# Fitting a Nanobody to a Charged Helical Surface

A surface that mixes charged and nonpolar groups poses a double problem. A binder must cover the nonpolar side chains closely enough to exclude water, yet supply new partners for any charged groups it buries along with them. The target here, adenosylcobinamide kinase from Peribacillus deserti, presented such a site: a mostly helical face with aspartate, glutamate and lysine set among leucine and tyrosine. The binder was a nanobody of 112 residues.

Target sequence: MDLQLIIGGAYSGKRKYVRDRYLNYHLISAYNHDSIDEALSINKPVVVLEGFEQWIQEELSRKGSKEIRDLFAGYLHELLKMEREENIQVYLLMLEIGRGIVPVEERDRKWRDITGWVQQDAQNLCESVYYSWHGLVKKMK

Starting nanobody: EVQLVESGGGLVQAGGSLRLSCVASGITLDNSANAWYRQPPGNERDWVATILRSTTTYADSVKGRFTVSRDNAKNTLYLQMNSLEPEDTATYYCWDHNRNIWGQGTLVTVSS

Structure prediction before any mutation:
Amino acid sequence: MDLQLIIGGAYSGKRKYVRDRYLNYHLISAYNHDSIDEALSINKPVVVLEGFEQWIQEELSRKGSKEIRDLFAGYLHELLKMEREENIQVYLLMLEIGRGIVPVEERDRKWRDITGWVQQDAQNLCESVYYSWHGLVKKMK
Amino acid sequence: EVQLVESGGGLVQAGGSLRLSCVASGITLDNSANAWYRQPPGNERDWVATILRSTTTYADSVKGRFTVSRDNAKNTLYLQMNSLEPEDTATYYCWDHNRNIWGQGTLVTVSS
């Protein structure tokens, strides 16, 4: 059991991957206005977190980039610890942030940079990383 | 009601130490990220340190000199400040992520 990371575009099938493998799982979703803090108190065998880019966006107005990165690195570390200590399987579903022209607005650049850094930190921490597209999931490491 | 109350600020000579406390009431700190911020005179509020369960992180300017900790039994957040410098002069605030609430602040003045 290790922290599982699934990266992919919107509607690429990330949640379907978990749904097909588990009869029951607990979803914590920024898209449902759930707080990421809820993840650290869940007593369920399978927990799924999604919407990291939205949780990051919510911090932009109050925090600097390093502070936000460190906060989310802390969440990732505590989720891994919880998984190992409490026998809980955790899935992280992360939106692949698009490539292309560097955003002109400082806020959008800050958001893109921090989201990329958090995804890189998650990839380095996780033993298993998957990429999802068109409903198909490929193990990347 | 829900509140955070800081204490322990004061005047200290450069090189000295202080320990700040933040007592929470109406909420439990255990389930949240908690942080210390400081506002130097005439400047914006700056992040100092964050604690999330066992994970602690620090601004570069205080790393190695300051230690954040939390006593869940006392529902209290602490900031141990060592090797204080005049640049550390500020009003220090504690903050709770889950409720997004701030304390009233405690003033630390570091004299040269």

All structures and binding outcomes described here were computed by prediction, and none was measured. Residues are numbered sequentially along each chain, without an antibody numbering scheme.

In the starting model, the nanobody's CDR2 loop lay against target L40, D70, G74, Y75, E78 and K81. CDR3 reached target D37, E59 and K63, while framework residues Y37 and W47 met target E67. Each mutant was compared with the parent sequence, meaning the best design at that point. Mutations always refer to the binder.

## 1. A33->V

A33->V against the parent sequence gave the parent a large advantage in predicted binding. A33, in CDR1, had only grazed target D37, L71 and Y75, and the valine mutant could not be placed on the target with confidence. Valine branches immediately beside the backbone, and this parent may have had no room for the extra methyl groups. Alanine was retained.

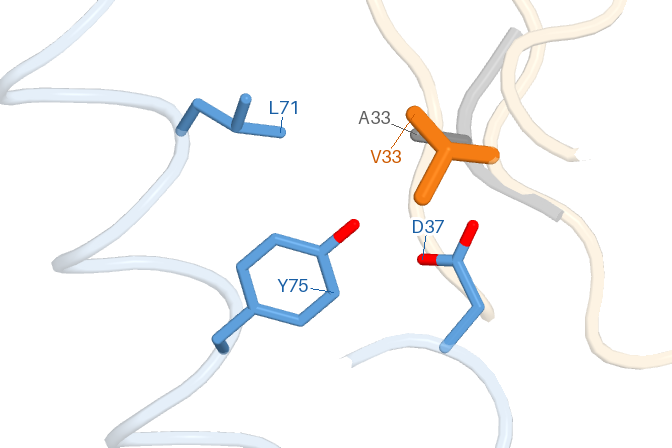
A33->V beside target D37, L71 and Y75, with the old side chain gray, the new one orange and target residues blue. Dashes in these pictures mark polar contacts in a single prediction; only those that persist from model to model count as bonds in the text.

## 2. A33->I

With A33->I installed, the nanobody was predicted to be a far inferior binder. Alanine's light contact with target D37, L71 and Y75 again gave way to an unreliable pose. Isoleucine has valine's branch and an additional carbon, so crowding was a plausible cause despite the nonpolar neighbors. The parent was unchanged.

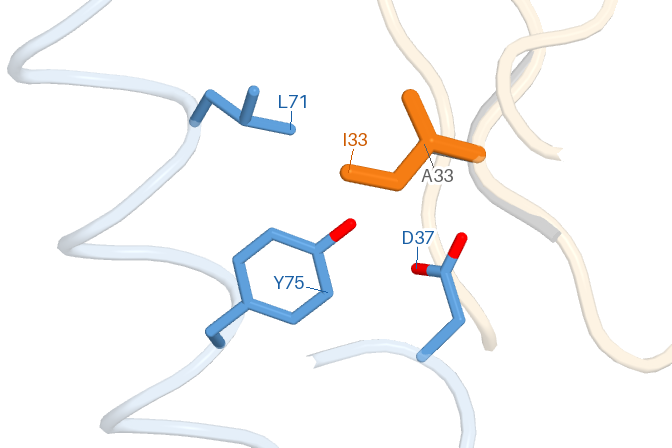
A33->I overlaid on the parent's pose, near target D37, L71 and Y75.

## 3. H97->R

The H97->R mutant fell far short of the parent sequence in predicted binding. In CDR3, H97 had hydrogen-bonded to target D37 and E59, whereas arginine yielded no dependable complex. A positive charge might seem suited to these carboxylates, but hydrogen bonds also depend on distance and angle, and arginine was probably too long. Histidine stayed.

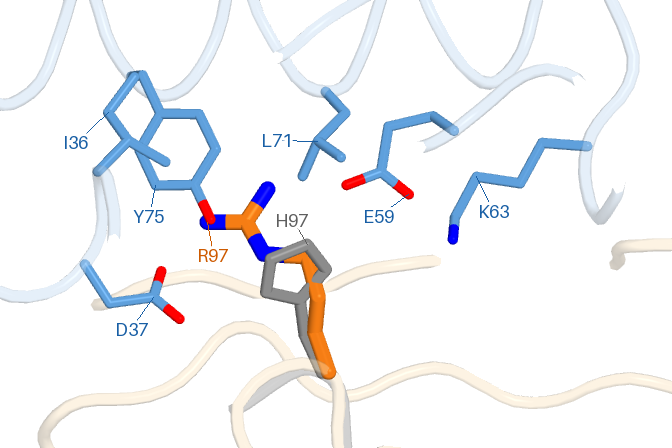
H97->R overlaid on the parent's pose, with target residues including D37, E59 and Y75.

## 4. L52->R

The L52->R mutant was predicted to bind much more weakly than the parent sequence. L52, in CDR2, had rested against target L40, G74, Y75 and E78; with arginine, the binding position became uncertain. Although E78 offered an opposite charge, the patch was largely nonpolar, and burying a guanidinium group there was likely costly. The mutation was dropped.

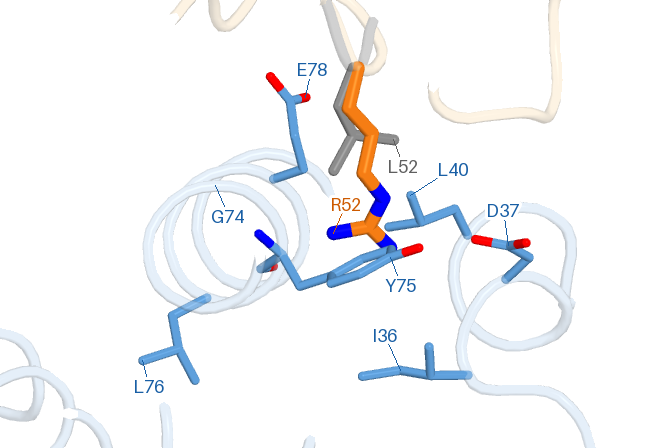
L52->R overlaid on the parent's pose, with target residues including L40, G74, Y75 and E78.

## 5. L52->I

For L52->I, a large advantage in predicted binding went to the mutant. Isoleucine kept leucine's contacts with target L40, G74, Y75 and E78 and also reached L71. Elsewhere, the backbone of binder A33 gained a hydrogen bond to target D37, while binder R53 formed a salt bridge with target E78 and packed against M82.

Leucine and isoleucine are isomers, so the gain probably came from shape: moving the branch appeared to seat the loop better on the nonpolar patch. This mutant became the parent sequence.

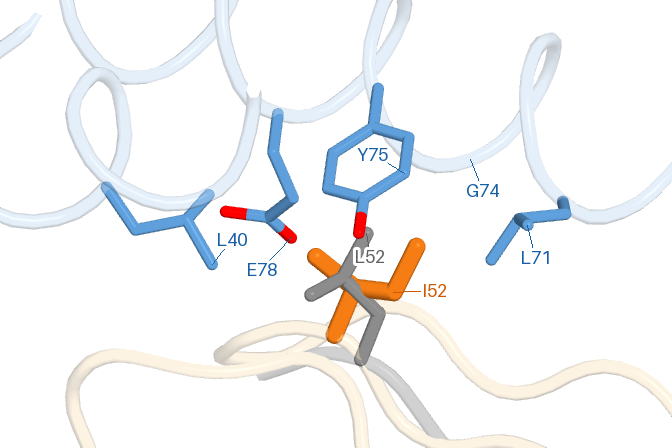
L52->I among target L40, L71, G74, Y75 and E78.

## 6. T57->V

With T57->V installed, the nanobody was predicted to be a superior binder. This CDR2 position packed against target D70 both before and after, and framework residue D60 gained a salt bridge to target K66. Valine replaces threonine's hydroxyl with a methyl group. That hydroxyl had made no hydrogen bond to the target, so removing it may have lowered the cost of shedding water. The mutation was carried forward alongside I52.

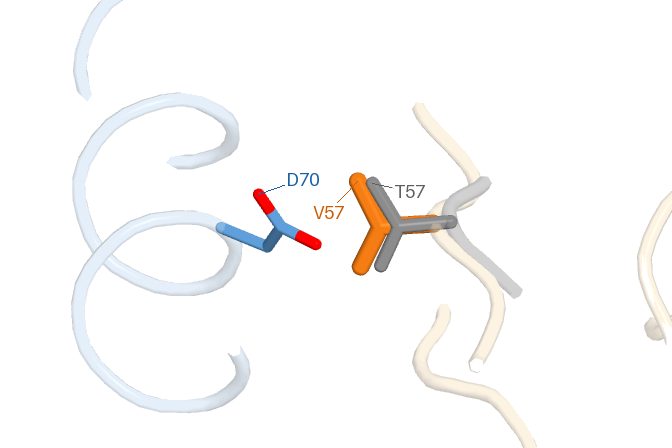
T57->V next to target D70.

## 7. A33->K

The A33->K mutant greatly underperformed the parent sequence in predicted binding. A33 now hydrogen-bonded to target D37 through its backbone, but the lysine mutant had no credible docked structure. Any attraction to D37 was apparently outweighed by the difficulty of fitting a long, charged side chain beside target L71 and Y75. Alanine remained.

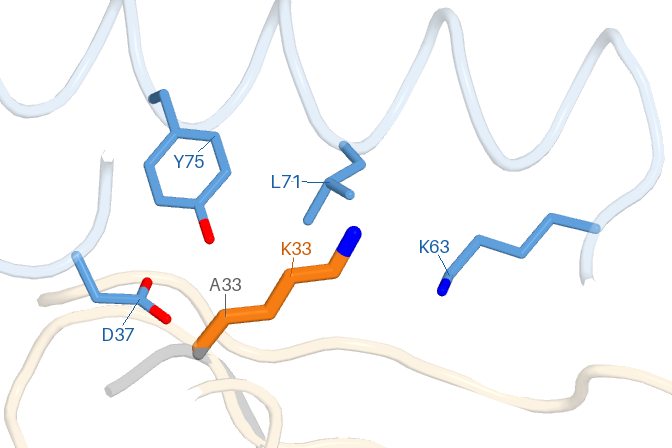
A33->K overlaid on the parent's pose, near target D37, K63, L71 and Y75.

## 8. A33->V

Evaluated in the updated parent, A33->V was predicted to bind about as strongly as that sequence. Valine packed against target D37 and Y75 in place of alanine's backbone hydrogen bond. Binder N31, T55 and W95 gained contacts with target S41, G74 and R62, respectively, while binder I52 lost touch with target E78.

The same mutation had been very damaging in the starting design. I52 and V57 may have created some tolerance, although their contributions were not separated. The tie left the parent unchanged.

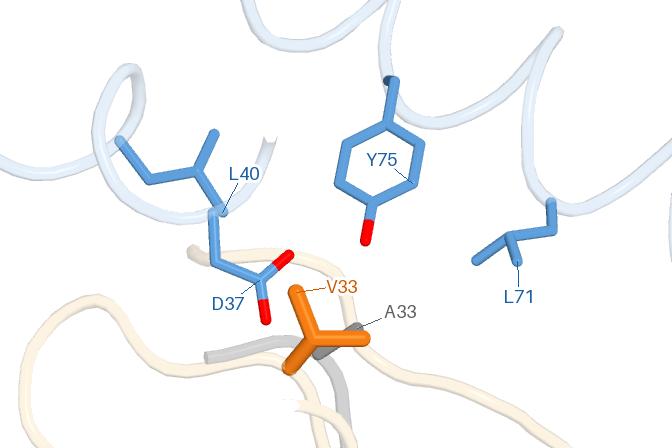
A33->V beside target D37, L40, L71 and Y75.

## 9. N98->A

N98->A against the parent sequence was roughly a tie in predicted binding. Alanine gave up this CDR3 asparagine's hydrogen bond to target S35 but preserved the backbone hydrogen bond and packing with D37. The S35 bond therefore seemed to contribute little, as is common where water can substitute. The mutation was not adopted.

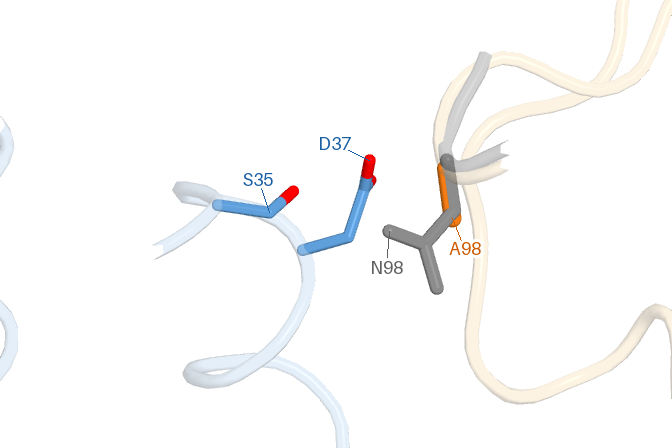
N98->A near target S35 and D37.

## 10. S54->T

With S54->T installed, the nanobody was predicted to be an essentially equivalent binder. Like serine, threonine at this CDR2 position hydrogen-bonded to target E78 and K81, and its backbone still bonded to E78. Binder R53 lost its hydrogen bond to the backbone of target L40 without evident penalty. Keeping the hydroxyl probably explained the tolerance. The parent kept serine.

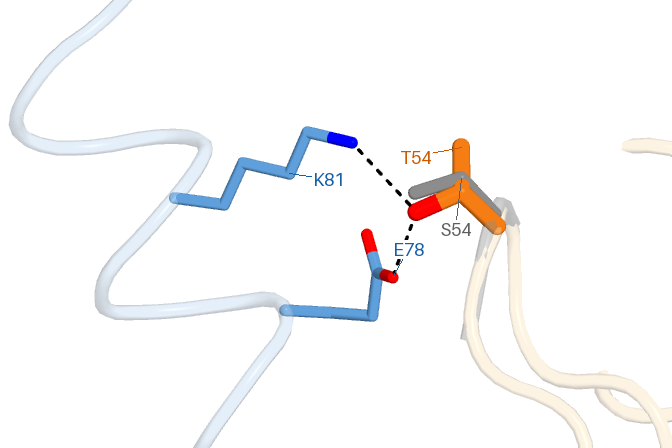
S54->T facing target E78 and K81.

## 11. S54->I

The S54->I mutant underperformed the parent sequence in predicted binding. Isoleucine merely packed against target K81, losing serine's hydrogen bonds to E78 and K81, including the backbone bond. Binder R53 gained a salt bridge to target E85 and binder T55 a hydrogen bond to K81, but R53 again lost its bond to the L40 backbone.

Threonine had shared that last loss and tied, which suggested that the missing hydroxyl, perhaps with the added bulk, caused the decline. Serine was retained.

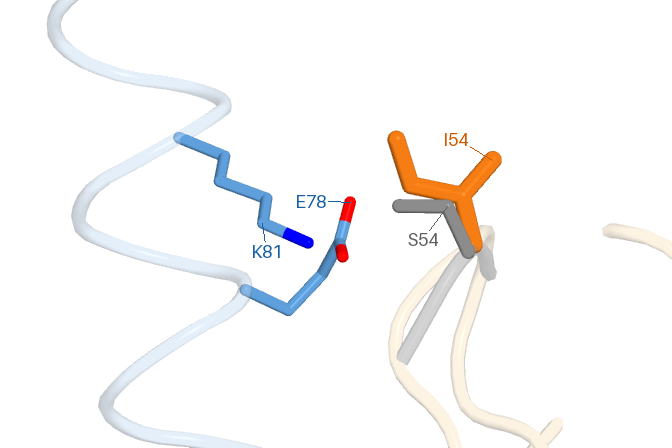
S54->I facing target E78 and K81.

## 12. A33->L

The A33->L mutant was predicted to bind far more weakly than the parent sequence. Where alanine had made a backbone hydrogen bond to target D37, leucine left no trustworthy pose to inspect. The space that had just accommodated valine was apparently too small for a branch farther from the backbone. The mutation was discarded.

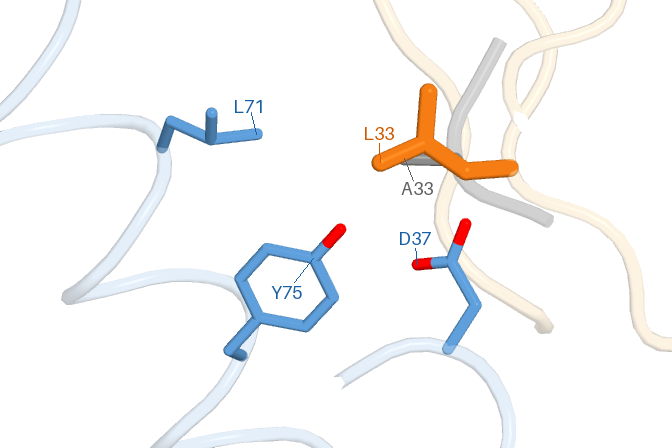
A33->L beside target D37, L71 and Y75.

## 13. A33->Q

For A33->Q, the advantage in predicted binding lay with the parent sequence. Glutamine kept the backbone hydrogen bond to target D37 and added a bond to Y75. However, binder Y37 left target E67 to hydrogen-bond with K63, binder W47 gained contact with K63, and binder W95 moved from K63 to R62. The slender, flexible side chain seemed to fit only by shifting the framework, at a cost exceeding the new bond's value. Alanine stayed.

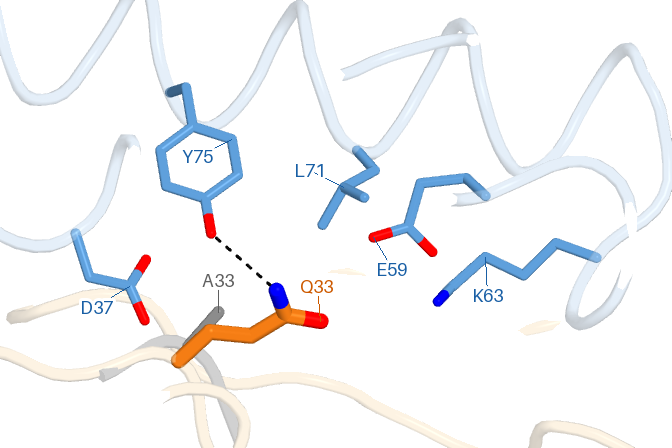
A33->Q with target D37, E59, K63, L71 and Y75.

## 14. H97->W

With H97->W installed, the nanobody was predicted to be a greatly inferior binder. In this parent, H97 hydrogen-bonded to target D37, E59 and Y75 and packed against D37. The tryptophan mutant had no reliable placement. Its indole is larger than imidazole and has only one nitrogen, so, like arginine, it probably could not reproduce histidine's compact bonding geometry. The parent was kept.

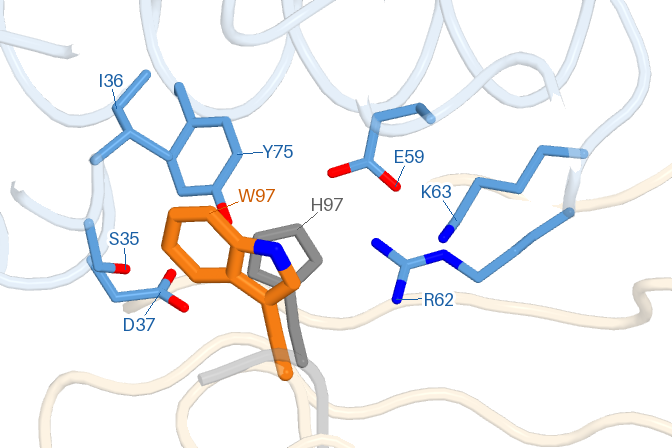
H97->W overlaid on the parent's pose, with target residues including D37, E59 and Y75.

## 15. S32->G

The S32->G mutant approximately matched the parent sequence in predicted binding. Either residue at this CDR1 position only brushed target D37 and L40. Binder N31 gained packing and a hydrogen bond with target L40, and binder R53 a salt bridge to target E85. Meanwhile, binder I52 lost contact with L40 and E78, and R53 lost its bond to the L40 backbone. These exchanges apparently balanced, and serine remained.

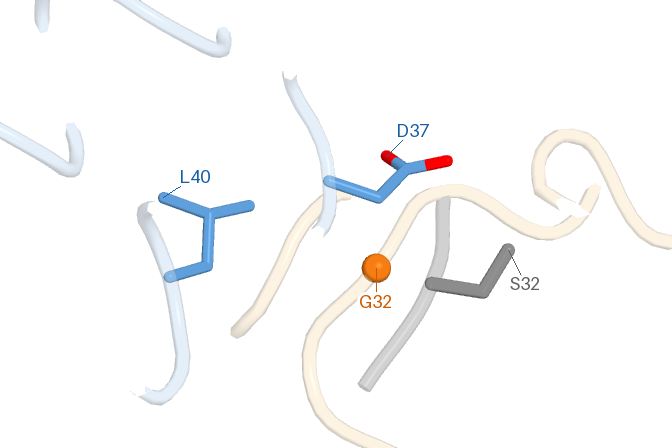
S32->G near target D37 and L40.

## 16. N98->K

The N98->K mutant was predicted to bind about as strongly as the parent sequence. Lysine lost the hydrogen bond to target S35 and kept the backbone bond and packing with D37, without forming a salt bridge. Binder T55 gained a hydrogen bond to target H77. As with alanine, the result suggested that this position worked mainly through its backbone. Asparagine was retained.

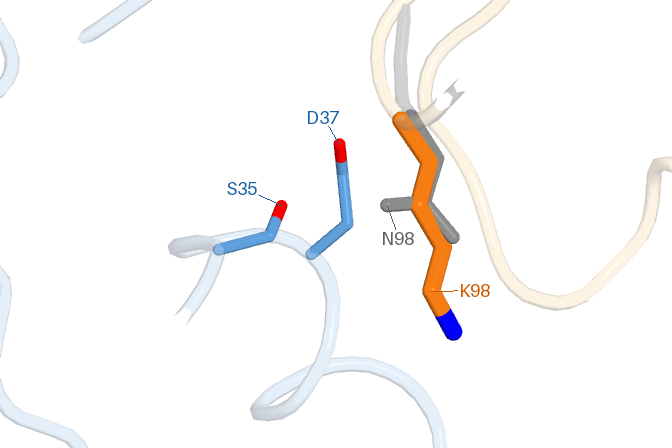
N98->K near target S35 and D37.

## 17. N100->D

N100->D against the parent sequence was a near tie in predicted binding. The CDR3 asparagine had scarcely reached target R62, whereas aspartate formed a salt bridge with it. An ion pair at the rim of an interface competes with water, which may explain why it brought no clear benefit. The mutation was not carried forward.

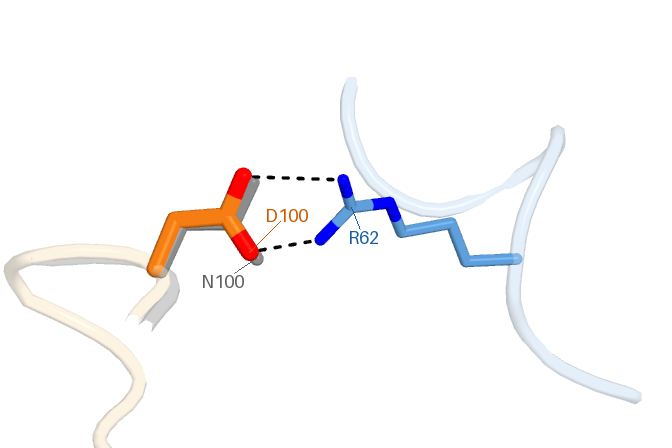
N100->D next to target R62.

## What the predictions favored

The best design was the mutant from section 6, carrying L52->I + T57->V. It was predicted to bind far better than the starting nanobody, and its interface was modelled with confidence.

Final nanobody: EVQLVESGGGLVQAGGSLRLSCVASGITLDNSANAWYRQPPGNERDWVATIIRSTTVYADSVKGRFTVSRDNAKNTLYLQMNSLEPEDTATYYCWDHNRNIWGQGTLVTVSS

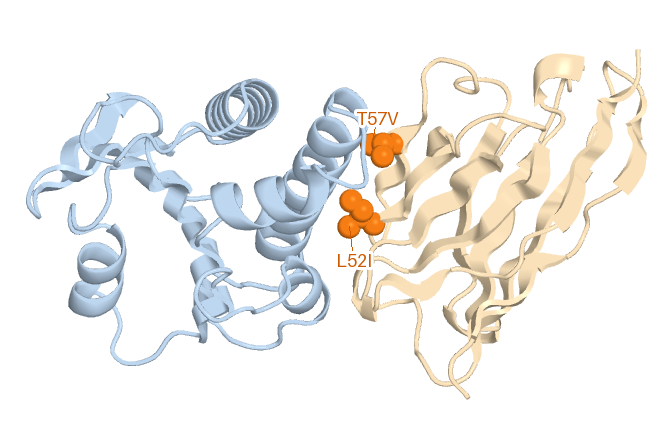
The final complex, with the target pale blue, the binder pale orange and the side chains that differ from the start shown as orange spheres.

The predictions favored a CDR2 that paired close nonpolar packing with polar bonds. Binder position 52 did best with isoleucine against target L40, L71, G74 and Y75, and position 57 preferred valine to threonine against target D70. Position 54 favored a small hydroxyl side chain, serine or threonine, for target E78 and K81. Binder R53 and T55 also engaged target E78, with R53 reaching M82 and E86, though neither was varied.

Around target D37, compact residues were favored: histidine at binder position 97, bonding to D37, E59 and Y75, and alanine at position 33, where valine was tolerated only in the improved parent. Binder Y37 and W47 against target E67, D60 against K66, and W95 against K63 completed the interface but went untested. Positions 32, 98 and 100 accepted the substitutions tried without gain.

The predictions argued against anything larger than valine at position 33, bulky replacements for H97, and a large nonpolar side chain at position 54. They also discouraged adding positive charge merely because a carboxylate lay nearby. On this surface, they favored refining the shape and polarity of existing contacts while preserving the hydrogen bonds to target D37, E59 and E78.